# Design review: a minibinder against a YkgJ family cysteine cluster protein

The binder covers a mostly helical surface on a YkgJ family cysteine cluster protein from Thermodesulfobacteriota. Exposed hydrophobic side chains lie among acidic and amide groups, with neighbouring loops completing the site. All structures and outcomes here are computed, and none rests on a measured affinity.

Target sequence: MKISMSNGSIEYFTKLKGLYESFFREKLKEDKFIGEKLSKLLKAINNSKRVFTETGSFDFCAKCAKSGEKCCQAGLEWKLHKEEFFINLLLAEKIGISIEFNLERPEDCLFLGEKGCSLIFTPLFCRNFFCDKLSKFLGHERLVKIQQTMEDEAIFGFELSNYINRKYLIPYFNLMR

Starting binder, 65 residues: MESSRLIKLIEDIVQELKDSGDPRDIRIGETLEKKLNEAKAAPHKNIFAFLQILQDFRDMFYGND

Backbone model:
């Protein structure tokens, strides 16, 4: 029996987006620390993507997907924390795009689009899962290069996530009891 | 392979938790410290092992019990 979480996840992330729009969006956009860290994070993400392209990592993963490998299955969307979703919404607005939901393939992750993951900032779990197979493909030298490049993305992503949790999300949910 | 910035970040988190005075935070800190020492002792260092420790912290500390 296949367990699908698409309907539940669609409702959850739609409600979370509504909460972002109605309460958090303006507060987060006004915060200078978030703005500065978001710019550093976007630059680090773009640099990581450039290195993934140069090392053949994206081509490897595309071939893997064509062969029927199910890396981005339904249920993985639940690895995305609330603050990570908010970071994606902030980044999407900054670069003029929308975060799209997969409404058509219930066996796949909510964020899996036709050209891959629609998230700009991906959960750490998804990178670790992906990178085990990719690590074997890349070998030592290319893996070291990628690890060095990803350090900024990881640190800035964690620092921004932690800040949003401590300053905005924890106080909000404590008031909501 | 050098990941000193991630290691320092995790060390700072562990120290903050152990200095908290809250028994739950101290236990989390001790668990993360054990994972950190295991990752540092591995014959080949892998950034993803350290990233997993950061994810474990978020899951334990922010209430994804």
């Amino acid at each position: 029996m296949k367990i699908s979480m698409s309907n539940g996840s669609i409702e959850y992330f739609t409600k979370l987006k509504g909460l972002y729009e109605s309460f958090f969006r303006e507060k987060l956009k006004e915060d200078k620390f978030i703005g500065e860290k978001l710019s550093k994070l976007l630059k680090a993400i773009n640099n990581s993507k450039r290195v993934f392209t140069e090392t053949g990592s994206f081509d490897f993963c595309a071939k893997c997907a064509k062969s029927g490998e199910k890396c981005c299955q339904a249920g993985l969307e639940w690895k995305l924390h609330k603050e990570e979703f908010f970071i994606n919404l902030l980044l999407a607005e900054k670069i003029g795009i929308s975060i799209e939901f997969n409404l058509e393939r219930p066996e796949d992750c909510l964020f899996l689009g036709e050209k891959g993951c629609s998230l700009i900032f991906t959960p750490l779990f998804c990178r670790n899962f992906f990178c085990d197979k990719l690590s074997k493909f890349l070998g030592h030298e290319r893996l070291v290069k990628i690890q060095q490049t990803m350090e900024d993305e990881a640190i800035f992503g964690f620092e921004l996530s932690n800040y949003i949790n401590r300053k905005y999300l924890i106080p909000y949910f404590n008031l909501m009891r | 392979m050098e990941s000193s910035r991630l290691i320092k970040l995790i060390e700072d988190i562990v120290q903050e938790l152990k200095d908290s005075g809250d028994p739950r935070d101290i236990r989390i800190g001790e668990t993360l410290e054990k994972k950190l020492n295991e990752a540092k002792a591995a014959p080949h260092k892998n950034i993803f092992a350290f990233l997993q420790i950061l994810q474990d912290f978020r899951d334990m500390f922010y209430g994804n019990d």

The binder's first helix lies along target Glu151, Ile155 and Phe158. Its third helix runs from target Gln147 and Met150, past Phe125, to a polar patch at His81, Glu83 and Glu84. Each mutant is built on and ranked against the reference, the best design up to that point.

## S3F

Compared with the starting design, the binder carrying S3F shows a large gain in predicted affinity. Ser3, in the binder's N-terminal loop, only grazes target Glu151, whereas Phe3 rests against both Gln147 and Glu151. The ring probably helps by covering the nonpolar stems of these polar side chains, although nearby hydrogen bonds also rearrange. This mutant becomes the reference.

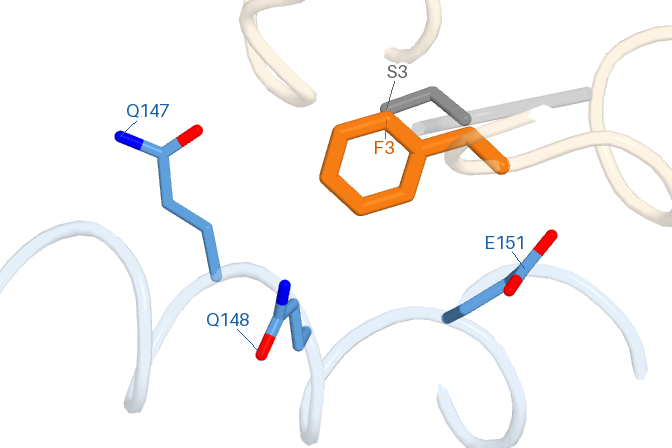
S3F beside target Gln147, Gln148 and Glu151, with the old side chain gray, the new one orange and target residues blue. These views use one predicted model apiece and draw its polar contacts as dashes; the description keeps to bonds found in a majority of the models.

## F3W + L6V + F57I

With F3W + L6V + F57I, the complex is predicted to form less readily. Binder Trp3 lies on target Gln147 and Gln148, leaving Glu151, while binder Val6 and Ile57 keep their predecessors' partners. The displaced ring or the smaller helix side chains could be responsible. The reference stays.

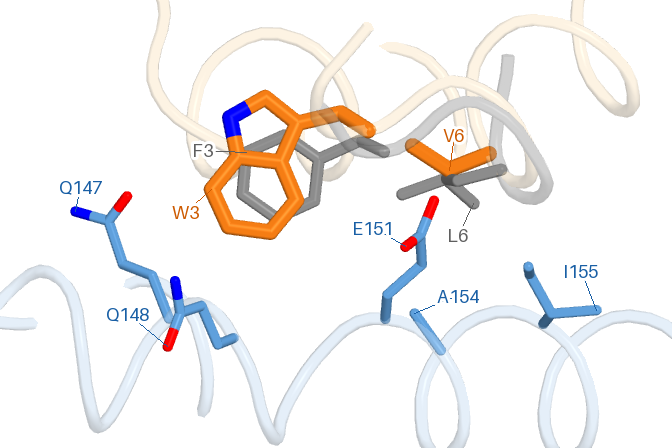
L6V and F3W among target Gln147, Gln148, Glu151, Ala154 and Ile155.

## F61E

F61E leaves the modelled stability of the complex about the same. Binder Phe61 only brushes target Arg166, and the glutamate finds no lasting partner despite that nearby positive charge. The position appears peripheral, and the substitution is not kept.

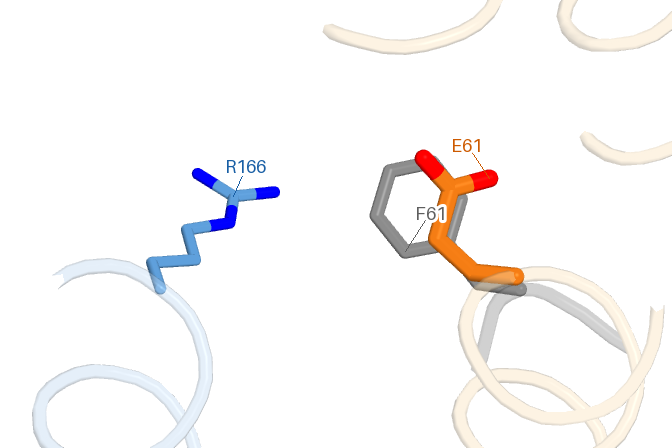
F61E near target Arg166.

## L9D

Relative to the reference, the L9D binder shows a large loss of predicted affinity. Binder Leu9 sits against target Ile155 and Phe158, but aspartate holds neither. The binder shifts, and its Arg5 loses the salt bridge to target Asp152. The likely cause is the cost of placing a charge against a hydrophobic patch. Leu9 stays.

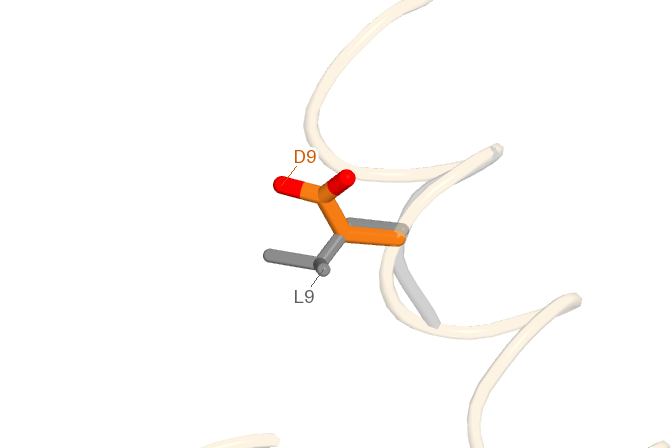
L9D, with the old binder laid onto the new pose.

## I47Q

If the binder takes I47Q, its complex is expected to form less readily. Binder Ile47 leans on target Gln147 and Met150. The glutamine still touches Gln147 and hydrogen-bonds to its backbone, but gives up Met150, suggesting that a polar contact cannot replace this nonpolar one. Ile47 is retained.

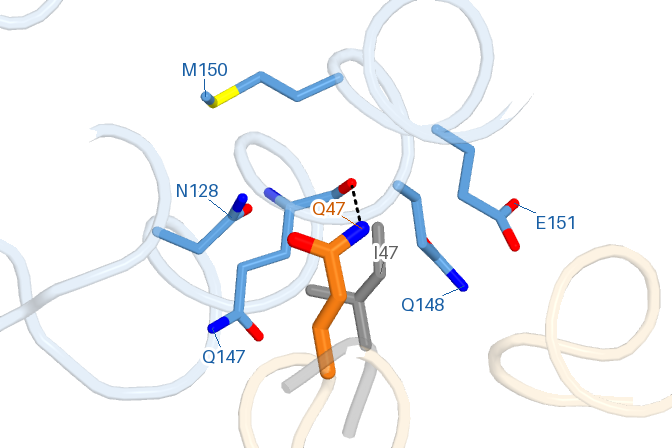
I47Q among target Asn128, Gln147, Met150 and Glu151.

## Q55V

Q55V makes essentially no difference to the computed stability of the complex. Binder Gln55 lies against target Leu124 and Phe125, and valine keeps only Leu124. The glutamine's contact with Phe125 therefore seems to add little. The reference is unchanged.

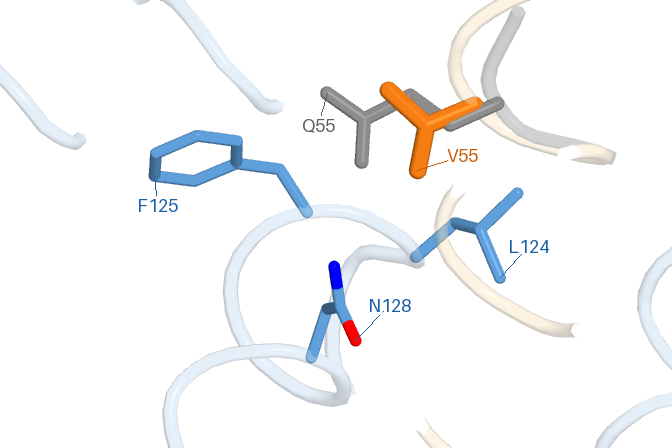
Q55V beside target Leu124, Phe125 and Asn128.

## Q52S + Q55T + Y62Q

Against the reference, the Q52S + Q55T + Y62Q mutant loses predicted affinity. Binder Ser52 drops the hydrogen bond to target Asn128, and binder Thr55 hardly reaches the surface. Binder Gln62 preserves a hydrogen bond to target Asn162 but lacks the tyrosine's packing against Asn165 and Ile170. Any of these losses may contribute, and the set is dropped.

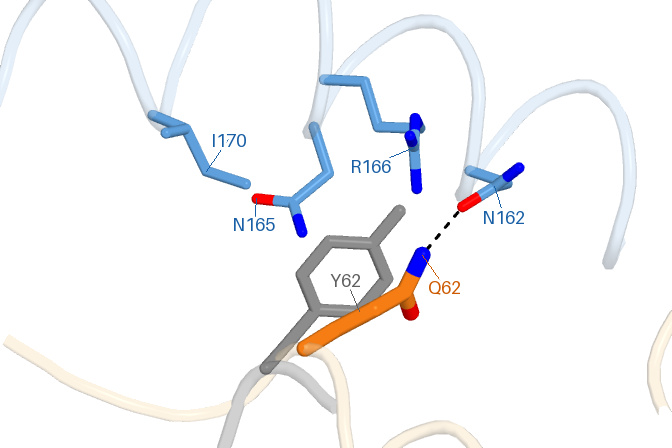
Y62Q beside target Asn162, Asn165, Arg166 and Ile170.

## L6K + L54Y + R58N

With L6K + L54Y + R58N, the complex is predicted to form far less readily. In the reference, binder Leu6 meets target Glu151 and Ile155, binder Leu54 meets target Phe158, and binder Arg58 pairs with target Glu84. The mutant cannot be placed reliably, so there are no new contacts to explain the result. It is set aside.

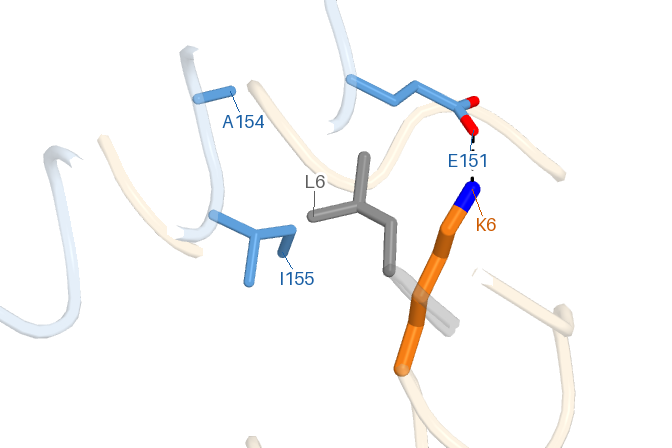
L6K with target Glu151, Ala154 and Ile155.

## R5K

R5K leaves the modelled complex about as stable as before. Like the arginine, binder Lys5 forms a salt bridge with target Asp152, a backbone hydrogen bond to Glu151 and a contact with Ile155. Either long, positive side chain appears to serve, and Arg5 stays.

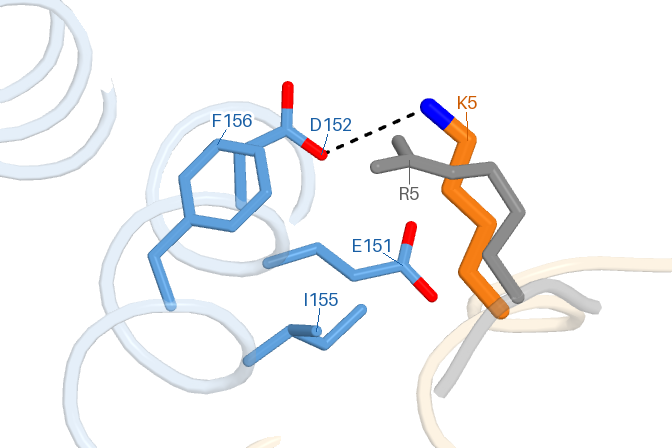
R5K beside target Glu151, Asp152, Ile155 and Phe156.

## F3N + I13L + I47L

The binder carrying F3N + I13L + I47L has lower predicted affinity than the reference. Binder Asn3 merely skims target Glu151, while binder Leu13 still reaches target Phe158. Binder Leu47 stays on target Gln147 and Met150 but loses the backbone hydrogen bond to Gln147. Removal of the ring is a plausible cause, given S3F, but is not isolated here. None is kept.

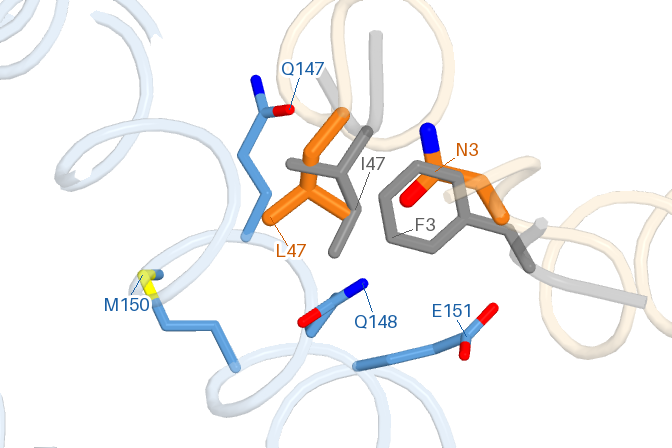
I47L and F3N around target Gln147, Gln148, Met150 and Glu151.

## E2L

After E2L, the complex is expected to form about as readily. Binder Glu2 has only a glancing contact with target Gln148, while leucine settles against Val144 and Gln148. The added packing brings no clear benefit, perhaps because the chain end is mobile. Glu2 remains.

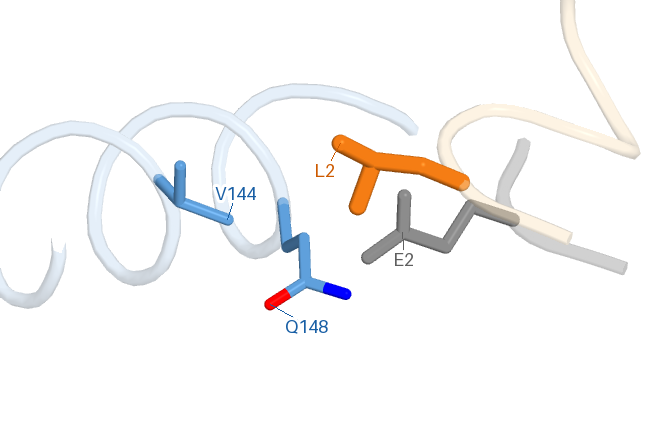
E2L beside target Val144 and Gln148.

## Q55R

Q55R stabilizes the modelled complex. Where binder Gln55 rests on target Leu124 and Phe125, arginine reaches the polar patch, hydrogen-bonding to His81 and the Lys79 backbone and forming a salt bridge with Glu84. Binder Arg58 gives up its own bridge to that glutamate. Length and positive charge probably supply what glutamine and valine cannot. The reference now carries S3F + Q55R.

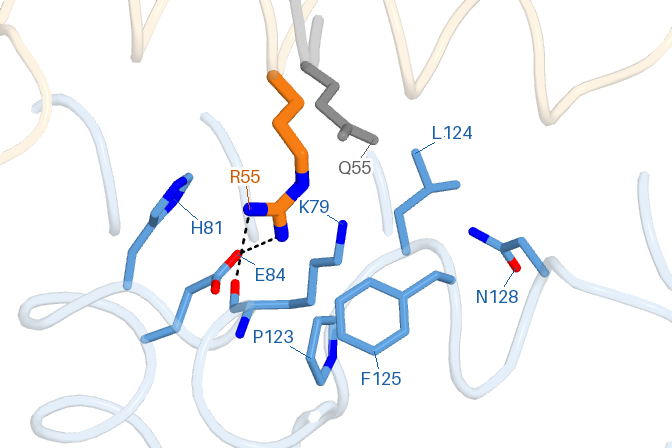
Q55R among target Lys79, His81, Glu84, Leu124 and Phe125.

## F3T + R58T + Y62S

Compared with this reference, F3T + R58T + Y62S brings a large loss of predicted affinity. Binder Thr3 loses the ring's packing on target Gln147, Gln148 and Glu151. Binder Thr58 touches target His81 but has no bridge to Glu83, and binder Ser62 loses the hydrogen bond to target Asn162. Short side chains seem to thin the interface in several places at once, and the set is dropped.

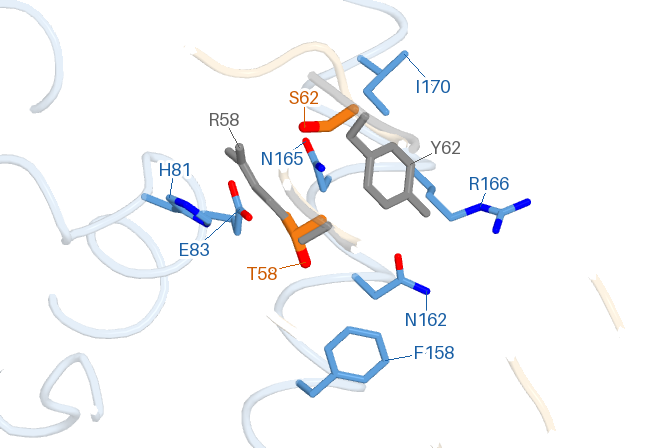
R58T and Y62S with target His81, Glu83, Asn162, Asn165 and Ile170.

## D65N

With D65N, the complex is predicted to form about as readily. The binder's terminal Asp65 has a salt bridge with target Lys82, whereas asparagine only brushes Trp78, His81 and Lys82. That bridge appears dispensable, as ion pairs at an interface rim often are. The reference stays.

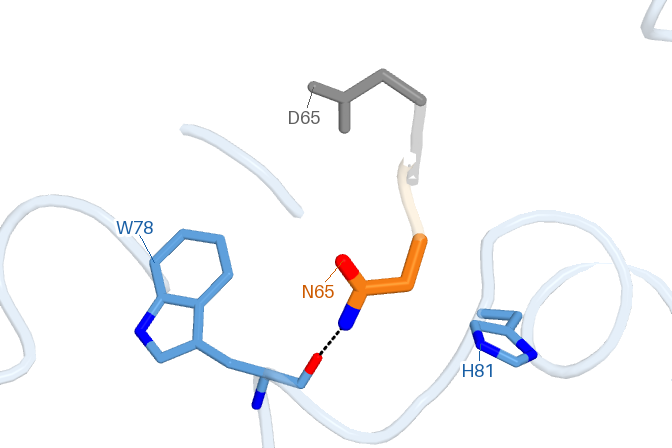
D65N near target Trp78 and His81, with the old binder laid onto the new pose.

## L9E + L54W + Y62T

L9E + L54W + Y62T strongly destabilizes the computed complex. In the reference, binder Leu9 and Leu54 both meet target Phe158, and binder Tyr62 covers target Asn162, Asn165 and Ile170. No dependable binding geometry emerges for the mutant. A charge at position 9 recalls L9D, but the other substitutions may also contribute. None is carried forward.

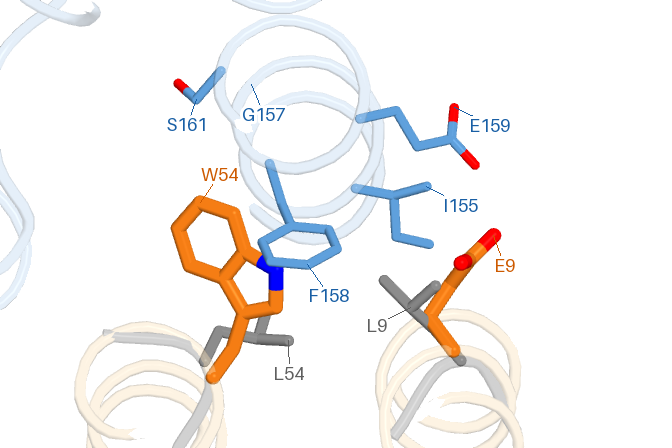
L9E and L54W near target Ile155, Phe158, Glu159 and Ser161, with the mutant laid onto the earlier design's pose.

## R5K + L6V + L54K

The R5K + L6V + L54K binder falls far below the reference in predicted affinity. It shifts on the target, leaving its Lys5 and Val6 without stable partners, although its Lys54 still touches target Phe158. Because R5K alone is tolerated, suspicion falls on the charge beside that ring, the shorter residue at position 6, or both. The reference holds.

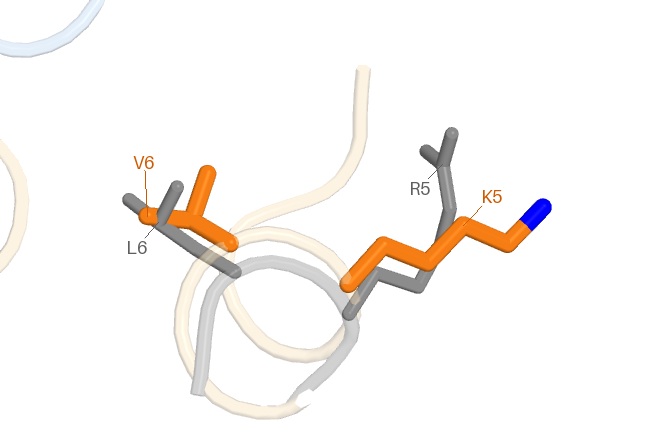
R5K and L6V, with the old binder laid onto the new pose.

## I13L + L51D + R58K

With I13L + L51D + R58K, the complex is predicted to form more readily. Binder Leu13 keeps the contact with target Phe158, and binder Asp51 keeps target Leu124 while losing Ala154. Binder Arg58 touches target His81 and pairs with Glu83. Lysine does the same and adds hydrogen bonds to target His81 and Ser161, a bridge to Glu84 and packing on Phe158. This richer network may explain the gain, but no mutant isolates it. All three substitutions are kept.

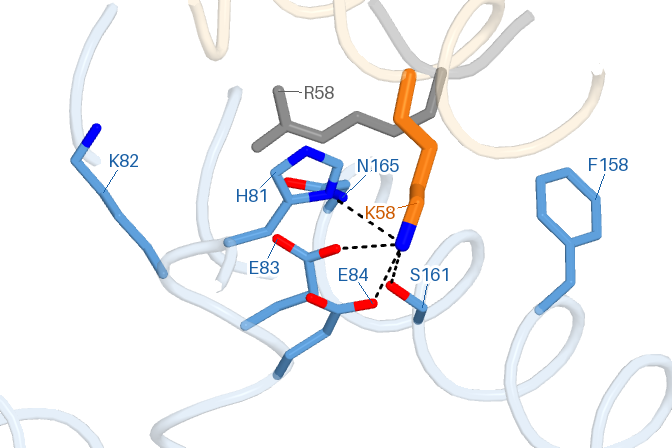
R58K among target His81, Glu83, Glu84, Phe158 and Ser161.

## S3F + I13L + L51D + Q55R + R58K

The best design of the series combines these substitutions. It ranks far above the start, and its interface is predicted with confidence.

Final binder: MEFSRLIKLIEDLVQELKDSGDPRDIRIGETLEKKLNEAKAAPHKNIFAFDQILRDFKDMFYGND

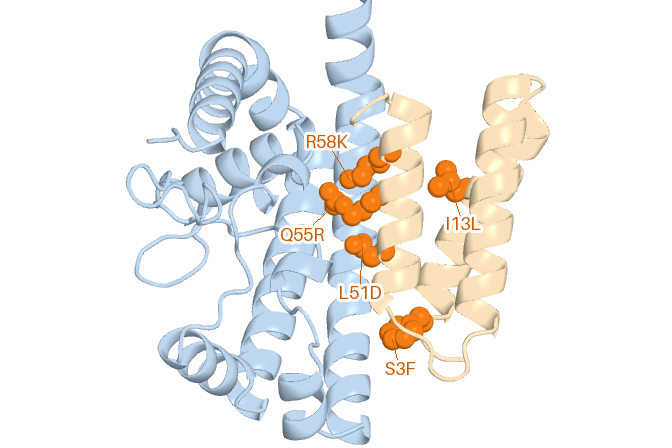
The whole final complex, with the target pale blue, the binder pale orange and side chains that differ from the start as orange spheres.

## What this target wants from a binder

The predictions favor a hydrophobic centre, with binder Leu6, Leu9, Leu13, Leu54 and Phe57 covering target Ile155 and Phe158. At one end, they favor phenylalanine at binder position 3, over target Gln147 and Glu151, and a nonpolar residue such as Ile47 against target Met150. At the other, binder Tyr62 combines hydrogen bonding with packing around target Asn162, though its replacements appear only alongside other substitutions.

Long, positive side chains suit the acidic borders: arginine at binder position 55 and, in the best combination, lysine at 58 for the patch of target His81, Glu83 and Glu84. Either residue serves at binder position 5, opposite target Asp152. The substitutions tried at binder positions 2, 61 and 65 matter little.

The clearest things to avoid are an acidic residue at binder position 9 and a polar one such as glutamine at 47. Combinations that put charge or extra bulk at 54, or short polar residues at 3, 58 and 62, also lower predicted affinity, although the share of each substitution is unresolved.